**Interviewer:** A phenylalanine on a loop marks this site on the alginate biosynthesis protein AlgF, from Pseudomonadota.

The target sequence is: MMSRLALIGAACLWGASSAWAADIPLYPTGPSEDSAFLRFFNAGSGVLELKAQGSGASLSVSEQARASDFLSVPAGKPVKGSLKQGGHEQALDVSVEPGEFATVFGLPDAPQGLRLVTLREQPDDFNALKASLAFYSLDASCADAGVQVAGRAVDIFKGVADGSLQRRSINPLKLAVQLRCAGASVGAPLELGELAAGQRYSLFLVPSAQGPKLFWAQDTLSN

The starting minibinder is: SIEDLTKPEKRLAFQIFLLNSQISDILSKKKKLSKKDIKKIISLAEVIIDYAKALIEKLKKRL

In silico complex, binder last:
């Protein structure tokens, strides 16, 4: 009967979605080892394509679904490979610590490049009665980056430094947000819809040809 | 919180929370569960049990 739990573990490894062609386990270690999680974000134009070294794993991140699921990866072990977009390629070499959630951003880089930036968190907010919202700040041209409730002078995030992230718990609600740069609204309000209790969400501020842009996604785990 | 959990205890608690959130997400997005969905929920639940047992063992050592 113990082999059933091991087989279920192996089945979780092989029950991977059609969206991810990698053989990465959901829980890669036995009871004594912690999981580590890695997500990719496509801030640019066209498909962002990951090729993992060694395993032959690949992942395509479209413009229509800019944030991948968080993938379970071996903690403390480098994930190596390449990210390619629009004829530009960058080497990937990232390790994720036990319990850490890392997001690798494929950012557009003037004049025509691809630039990789990794942001990390060690989450400690697990309140099932609240929604959890993060803000990833990755556009240096957006001074004093912040996010307000749309149509109100109510700050959700304020003064978030470029190259950093903040996360906070909020009451479940229907939410629309407004990006703020240097005390001014930038772009149209972004509708998030109903944020549910126990669920996690991310806002992504990234550079674009039209200036600072805000995207969002629900944080999901790959199965 | 009354007493701080250790870092490993917090990671286990958070992982249990995340696995349960995945089950909740499946249920909220489906009108009907397929056999594949049911197998996935069972698998997630079994991992939750394993992590809960690990958390219980760590906490018992503090009593």

How should I read the comparisons?

**Designer:** The structures and every change in binding are predictions, with nothing measured. That loop residue is the target's Phe126. Substitutions are always in the binder, the partners they contact belong to the target, and each mutant is compared with the incumbent, the best design so far.

**Interviewer:** What happens with glutamine in place of Arg11, histidine in place of Phe17 and serine in place of Lys40?

**Designer:** Computed binding goes down sharply. On the starting binder's first helix, Arg11 rests against Pro98 and Gly99, and Phe17 against Phe126, Asn127, Ala128 and Gly198. Lys40, on the second helix, meets Asn223. The mutant cannot be placed reliably, and no single substitution can be blamed.

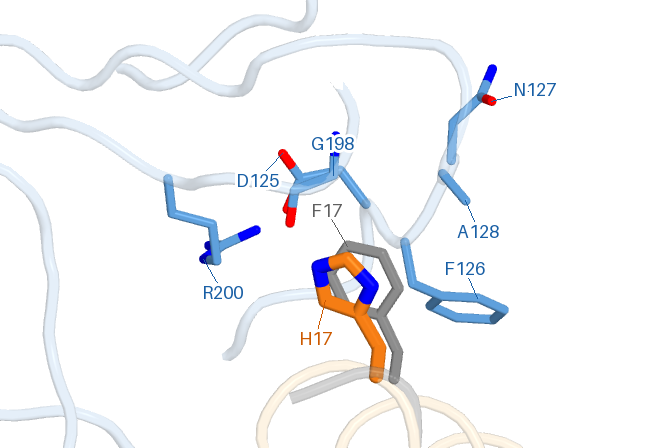
Histidine (orange) in place of Phe17 (gray), overlaid on the earlier pose near target Phe126 and Gly198 (blue). Only one of the repeated predictions is pictured each time, with dashes for its possible hydrogen bonds; the text counts only contacts that most of the models share.

**Interviewer:** And proline in place of Leu18, with valine in place of Leu44?

**Designer:** That is a much poorer predicted binder, with an uncertain pose. Leu18 lies against Phe101, Arg200 and Leu221, while Leu44 only grazes Asn223. Proline may disrupt the first helix, although its effect is not isolated.

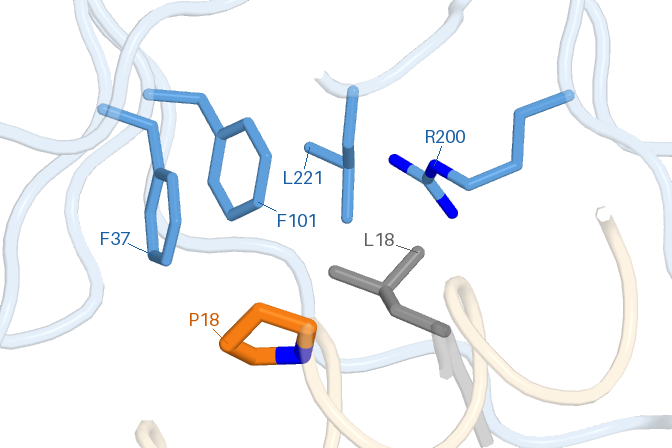
Proline in place of Leu18, near target Phe101, Arg200 and Leu221.

**Interviewer:** What about glutamate in place of Gln22, alone?

**Designer:** It is expected to reduce affinity. Gln22, on the first helix, hydrogen-bonds to Asn223 and the backbone of Leu221. Glutamate keeps the shape but trades a hydrogen-bond donor for a negative charge, which may suit these partners less. No dependable pose confirms that.

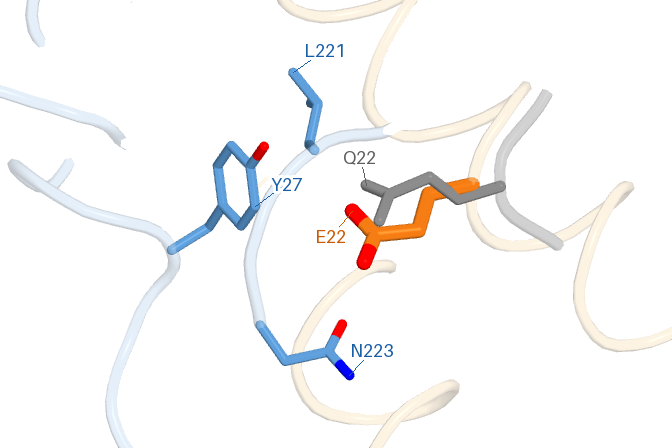
Glutamate in place of Gln22, near target Leu221 and Asn223.

**Interviewer:** Threonine in place of Phe17, with glutamine in place of Lys29?

**Designer:** The modelled interaction gets far weaker, leaving no clear arrangement. Threonine probably cannot cover the target's Phe126 loop as a ring does, but Lys29's hydrogen bond to Gln218 is also at stake.

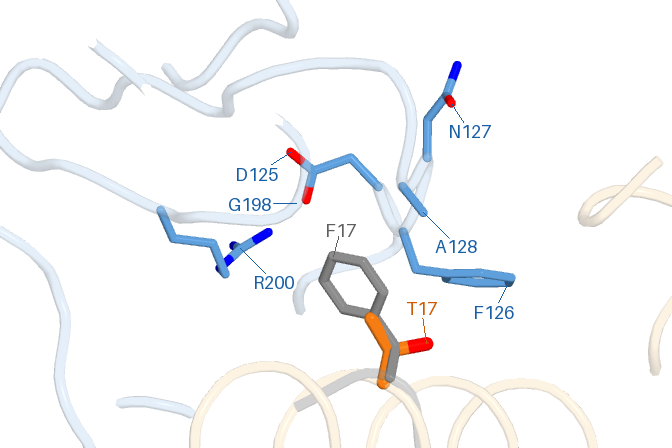
Threonine in place of Phe17, overlaid on the earlier pose near target Phe126 and Ala128.

**Interviewer:** How about methionine in place of Gln22, leucine in place of Asp25 and glutamine in place of Lys40?

**Designer:** Computed binding falls steeply, and the placement is unreliable. Asp25 hydrogen-bonds to Gln218, one helical turn from Gln22's bonds to Leu221 and Asn223. Two hydrophobic side chains presumably serve this polar stretch badly, though losing Lys40 may contribute.

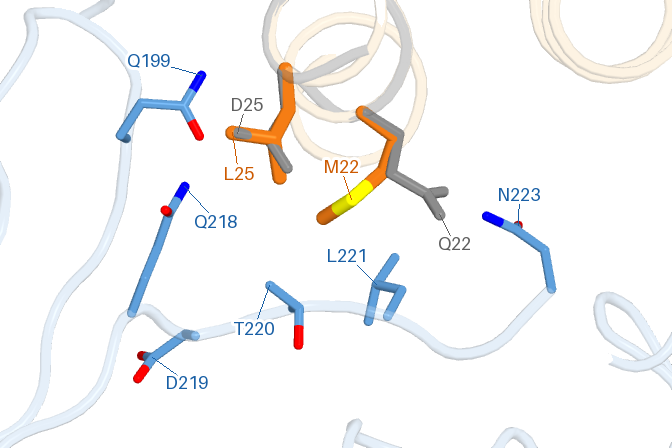
Methionine in place of Gln22 and leucine in place of Asp25, overlaid on the earlier pose near target Gln218, Leu221 and Asn223.

**Interviewer:** And leucine in place of Gln15, with serine in place of Leu44?

**Designer:** This is a far better predicted binder and becomes the incumbent. Where Gln15 only brushes Ser35, Leu15 settles against Phe37, a hydrophobic partner on a target strand. On the second helix, Ser44 turns a marginal contact with Asn223 into a hydrogen bond, and Lys40 gains one to Leu221's backbone. Either substitution, or both, could be responsible.

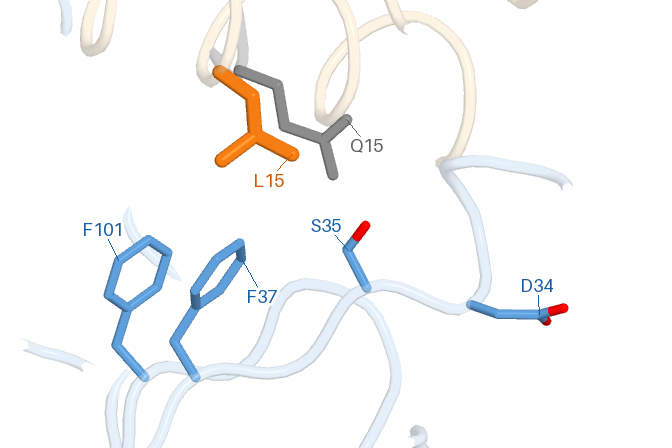
Leucine in place of Gln15, near target Ser35 and Phe37.

**Interviewer:** What of lysine in place of Arg11, threonine in place of Ser21 and serine in place of Val47?

**Designer:** They are expected to reduce affinity greatly. In the incumbent, Arg11 meets Pro98 and Gly99, Ser21 hydrogen-bonds to Gly198's backbone, and Val47 skims Leu26 and Tyr27. Branched threonine might crowd that backbone, but without a trustworthy pose the cause stays open.

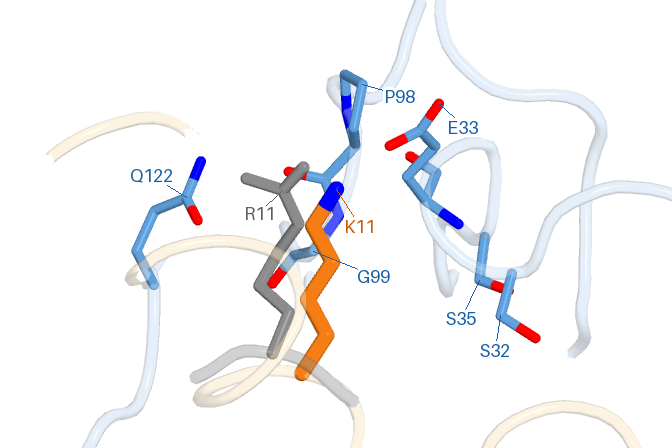
Lysine in place of Arg11, overlaid on the earlier pose near target Glu33, Pro98 and Gly99.

**Interviewer:** Glutamine in place of Ser21, histidine in place of Gln22 and glutamate in place of Lys40?

**Designer:** Computed binding goes far down, and the pose is unresolved. All three original side chains donate hydrogen bonds to the target's backbone, at Gly198 or Leu221. Changing their reach and reversing a charge plausibly upsets that network.

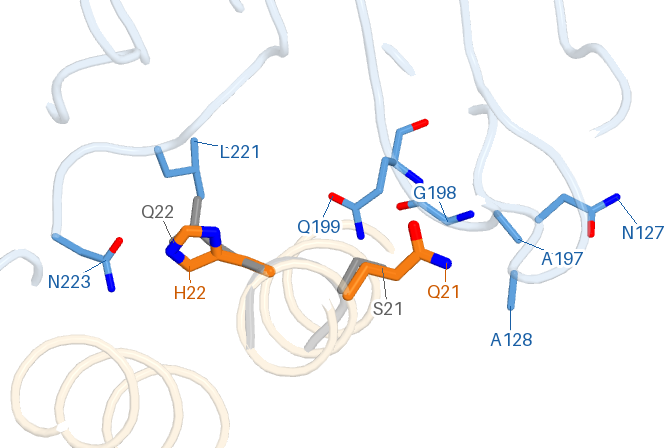
Glutamine in place of Ser21 and histidine in place of Gln22, overlaid on the earlier pose near target Gly198 and Leu221.

**Interviewer:** What does tryptophan in place of Leu18 do?

**Designer:** The modelled interaction gets weaker. Tryptophan keeps leucine's partners and adds Phe70, Asp219 and Thr220. Elsewhere, though, the binder's Ile2 leaves Phe126, Gln22 loses its bond to Asn223, and Asp25 leaves Gln199. The bulky ring seems to gain local contact at the expense of the wider fit.

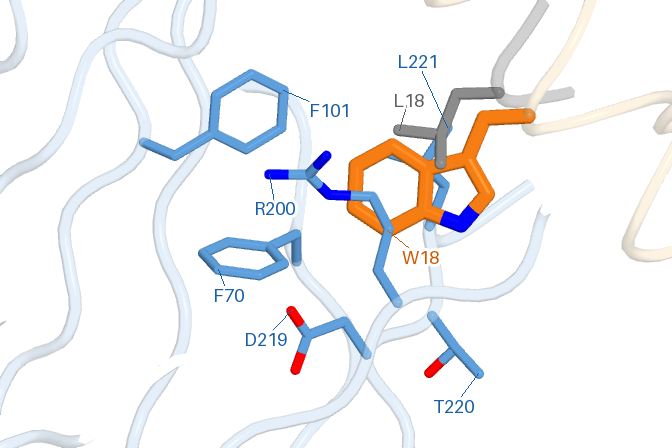
Tryptophan in place of Leu18, near target Phe70, Phe101 and Leu221.

**Interviewer:** And tyrosine in place of Phe14, with glutamate in place of Tyr51?

**Designer:** The mutant is a much poorer predicted binder and has no convincing placement. Phe14 nestles among Phe101, Pro123, Asp125, Phe126 and Arg200, where an extra hydroxyl may not fit. Removing Tyr51, which hydrogen-bonds to Ser35 from the second helix, could matter as much.

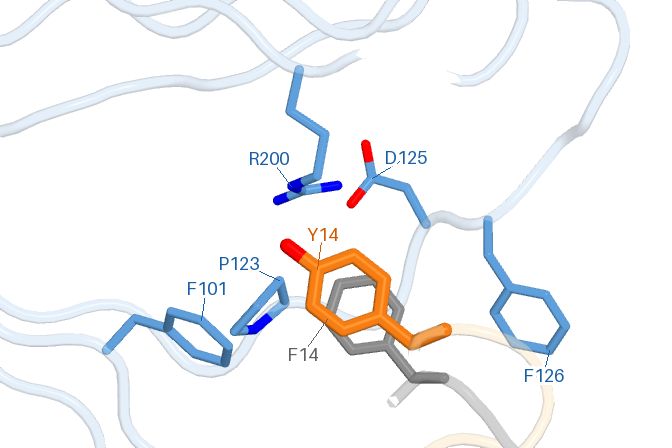
Tyrosine in place of Phe14, overlaid on the earlier pose near target Phe101 and Phe126.

**Interviewer:** How about valine in place of Ile2, alanine in place of Ser44 and isoleucine in place of Val47?

**Designer:** Computed binding goes up, and all three carry forward. Val2, in a loop, still meets Phe126. Ala44 gives up the hydrogen bond to Asn223, and Ile47 grazes that residue instead of Leu26 and Tyr27. The binder's Gln22 trades its Asn223 bond for packing against Thr220 and Leu221, while Lys40 loses its Leu221 bond and gains one from its own backbone to Asn223. These exchanges don't clearly explain the gain, though alanine's preference for helices might help.

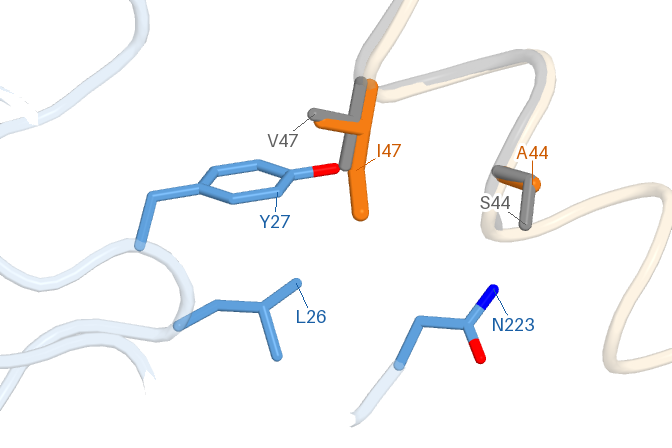
Isoleucine in place of Val47 and alanine in place of Ser44, near target Leu26, Tyr27 and Asn223.

**Interviewer:** Serine in place of Phe14?

**Designer:** The modelled interaction gets much weaker, with no reliable pose. This single substitution isolates Phe14. A small polar side chain presumably leaves unfilled the space between the target's Phe101, Pro123 and Phe126.

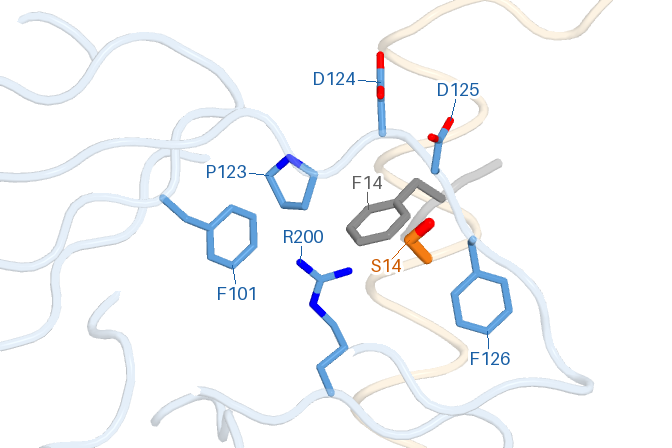
Serine in place of Phe14, near target Phe101, Pro123 and Phe126.

**Interviewer:** And tyrosine in place of Leu19?

**Designer:** It is expected to enhance affinity, making this mutant the incumbent. Both side chains lean on Leu221 from the first helix. The ring may cover it better, but the unchanged partner offers little explanation.

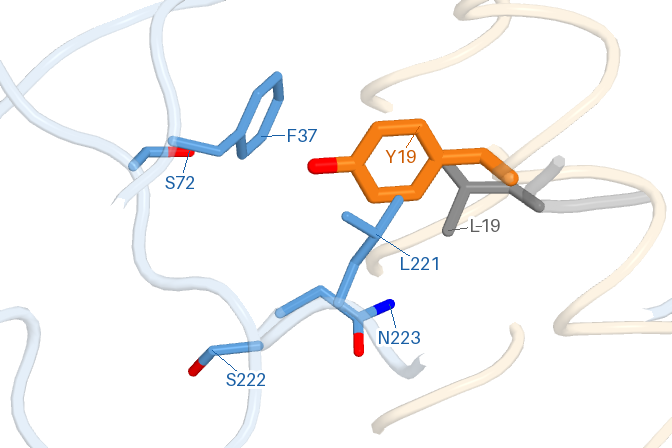
Tyrosine in place of Leu19, near target Phe37 and Leu221.

**Interviewer:** What about leucine in place of Tyr19, with glutamate in place of Gln22?

**Designer:** Computed binding drops sharply. Both positions keep their Leu221 contacts, but Glu22 lacks the Asn223 hydrogen bond that Gln22 makes in this incumbent, and the binder's Leu12 leaves Glu33. Both substitutions likely contribute, since each residue is the poorer option in an earlier single comparison.

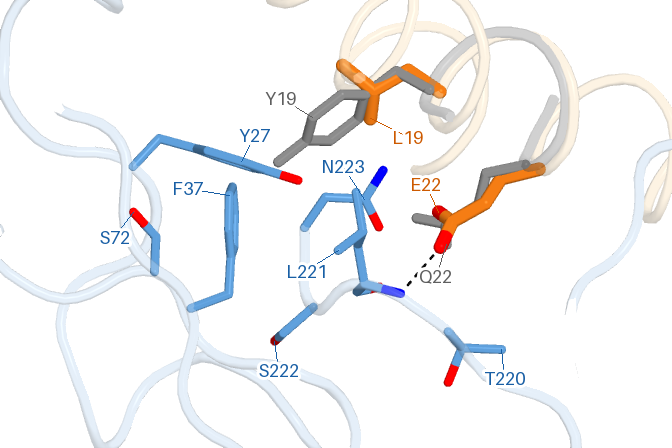
Glutamate in place of Gln22 and leucine in place of Tyr19, near target Leu221 and Asn223.

**Interviewer:** Asparagine in place of Ser21?

**Designer:** Predicted binding is about level, so the incumbent stays. Asparagine preserves the hydrogen bonds to Gly198 and Gln199, and presses against Gly198 as the binder's Phe17 loses that contact. It looks like an even trade.

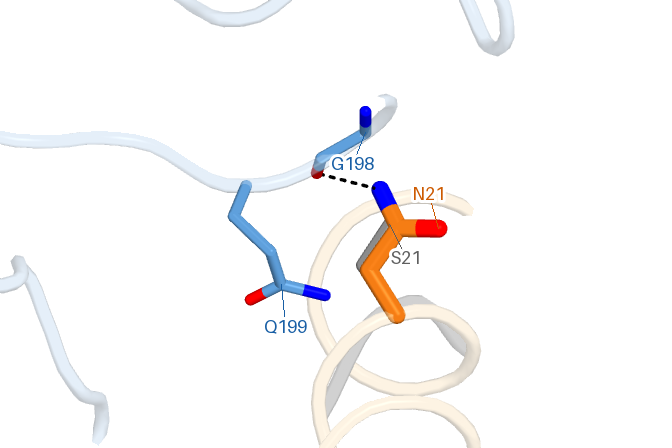
Asparagine in place of Ser21, near target Gly198 and Gln199.

**Interviewer:** What follows from tyrosine in place of Phe17, with asparagine in place of Asp25?

**Designer:** That gives a poorer predicted binder. Tyr17 stays on the Phe126 loop but replaces packing against Gly198 with a hydrogen bond to its backbone. Asn25 retains the Gln199 and Gln218 contacts without the charge. The contacts don't reveal which substitution costs more.

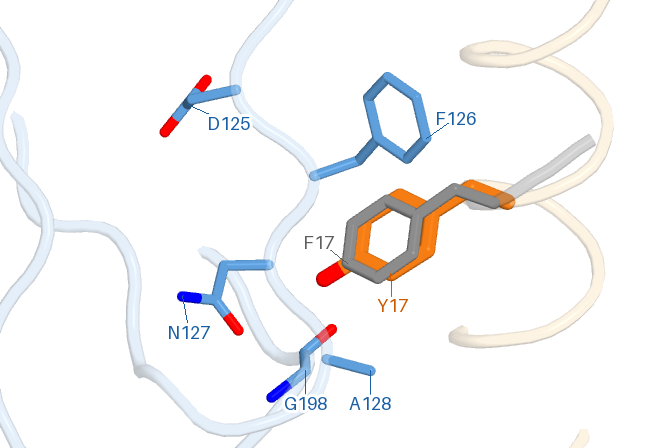
Tyrosine in place of Phe17, near target Phe126, Ala128 and Gly198.

**Interviewer:** And those same two substitutions plus glycine in place of Ser21?

**Designer:** Computed binding roughly matches that of the incumbent, which stays. Gly21 loses the bond to Gly198 but keeps its backbone bond to Gln199, and Asn25 holds its partners. Tyr17 leaves Asn127, lies against Gly198 and hydrogen-bonds to Arg200, while contacts around the target's Leu221 and Asn223 rearrange. Glycine alone separates this mutant from the previous one, so it may make room for the tyrosine.

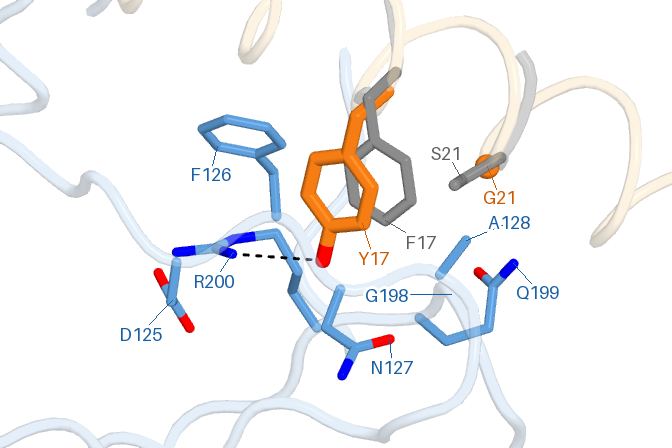
Tyrosine in place of Phe17 and glycine in place of Ser21, near target Phe126, Gly198 and Arg200.

**Interviewer:** Glutamine in place of Phe17, asparagine in place of Lys29 and valine in place of Tyr51?

**Designer:** The modelled interaction gets far weaker, and the binder shifts. Gln17 still reaches Phe126 and Gly198 but loses Asn127 and Ala128. The shorter Asn29 loses Gln218, and Val51 gives up Pro31, Ser32 and Ser35. Other contacts with the target's Glu33, Asp124 and Pro31 also go, so the damage may have several sources.

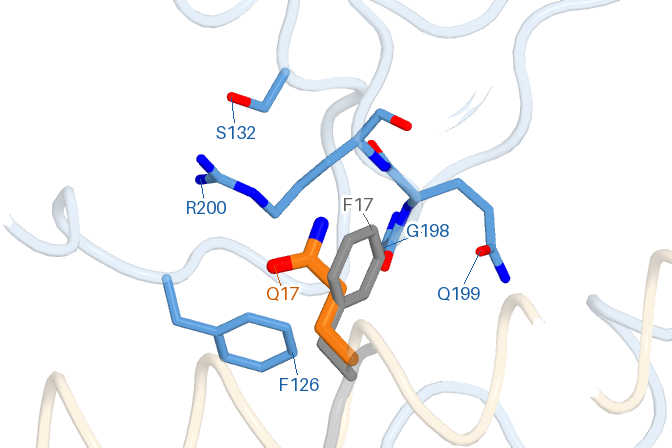
Glutamine in place of Phe17, with the old binder overlaid on the new pose near target Phe126 and Gly198.

**Interviewer:** Which design comes out best overall?

**Designer:** The one carrying Val2, Leu15, Tyr19, Ala44 and Ile47. It is a far better predicted binder than the start, with a confidently modelled interface.

Its sequence is: SVEDLTKPEKRLAFLIFLYNSQISDILSKKKKLSKKDIKKIISAAEIIIDYAKALIEKLKKRL

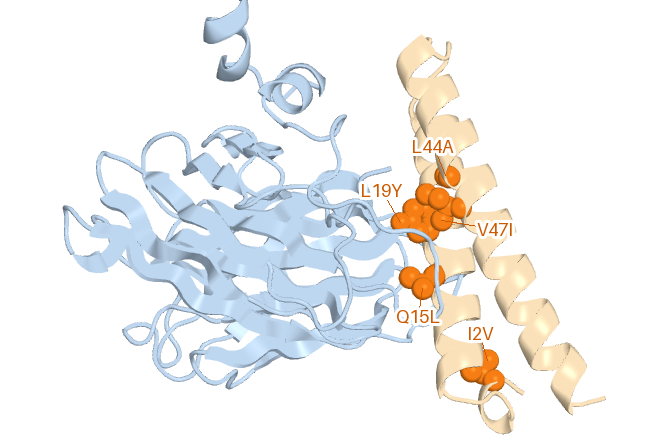
The final complex, with the target pale blue, the binder pale orange and side chains that differ from the start as orange spheres.

**Interviewer:** So what does this target want from a binder?

**Designer:** The predictions favor a first helix with a hydrophobic face: Phe14 and Phe17 around the target's Phe126, Leu15 against Phe37, Leu18 against Phe101 and Leu221, and Tyr19 against Leu221. Further along, they favor hydrogen bonds: serine or asparagine at 21 for Gly198, neutral Gln22 for Leu221 and Asn223, and Asp25 and Lys29 for Gln218. On the second helix, Lys40 meets Asn223 and Tyr51 covers the Ser35 loop. Those last four binder residues change only in combinations, so their individual worth is less certain.

The clearest things to avoid are serine at 14, tryptophan at 18 and glutamate at 22. Combined substitutions also caution against proline within the helix and smaller polar residues at 17. Extra contacts at one position appear to help predicted binding only when the rest of the interface still fits.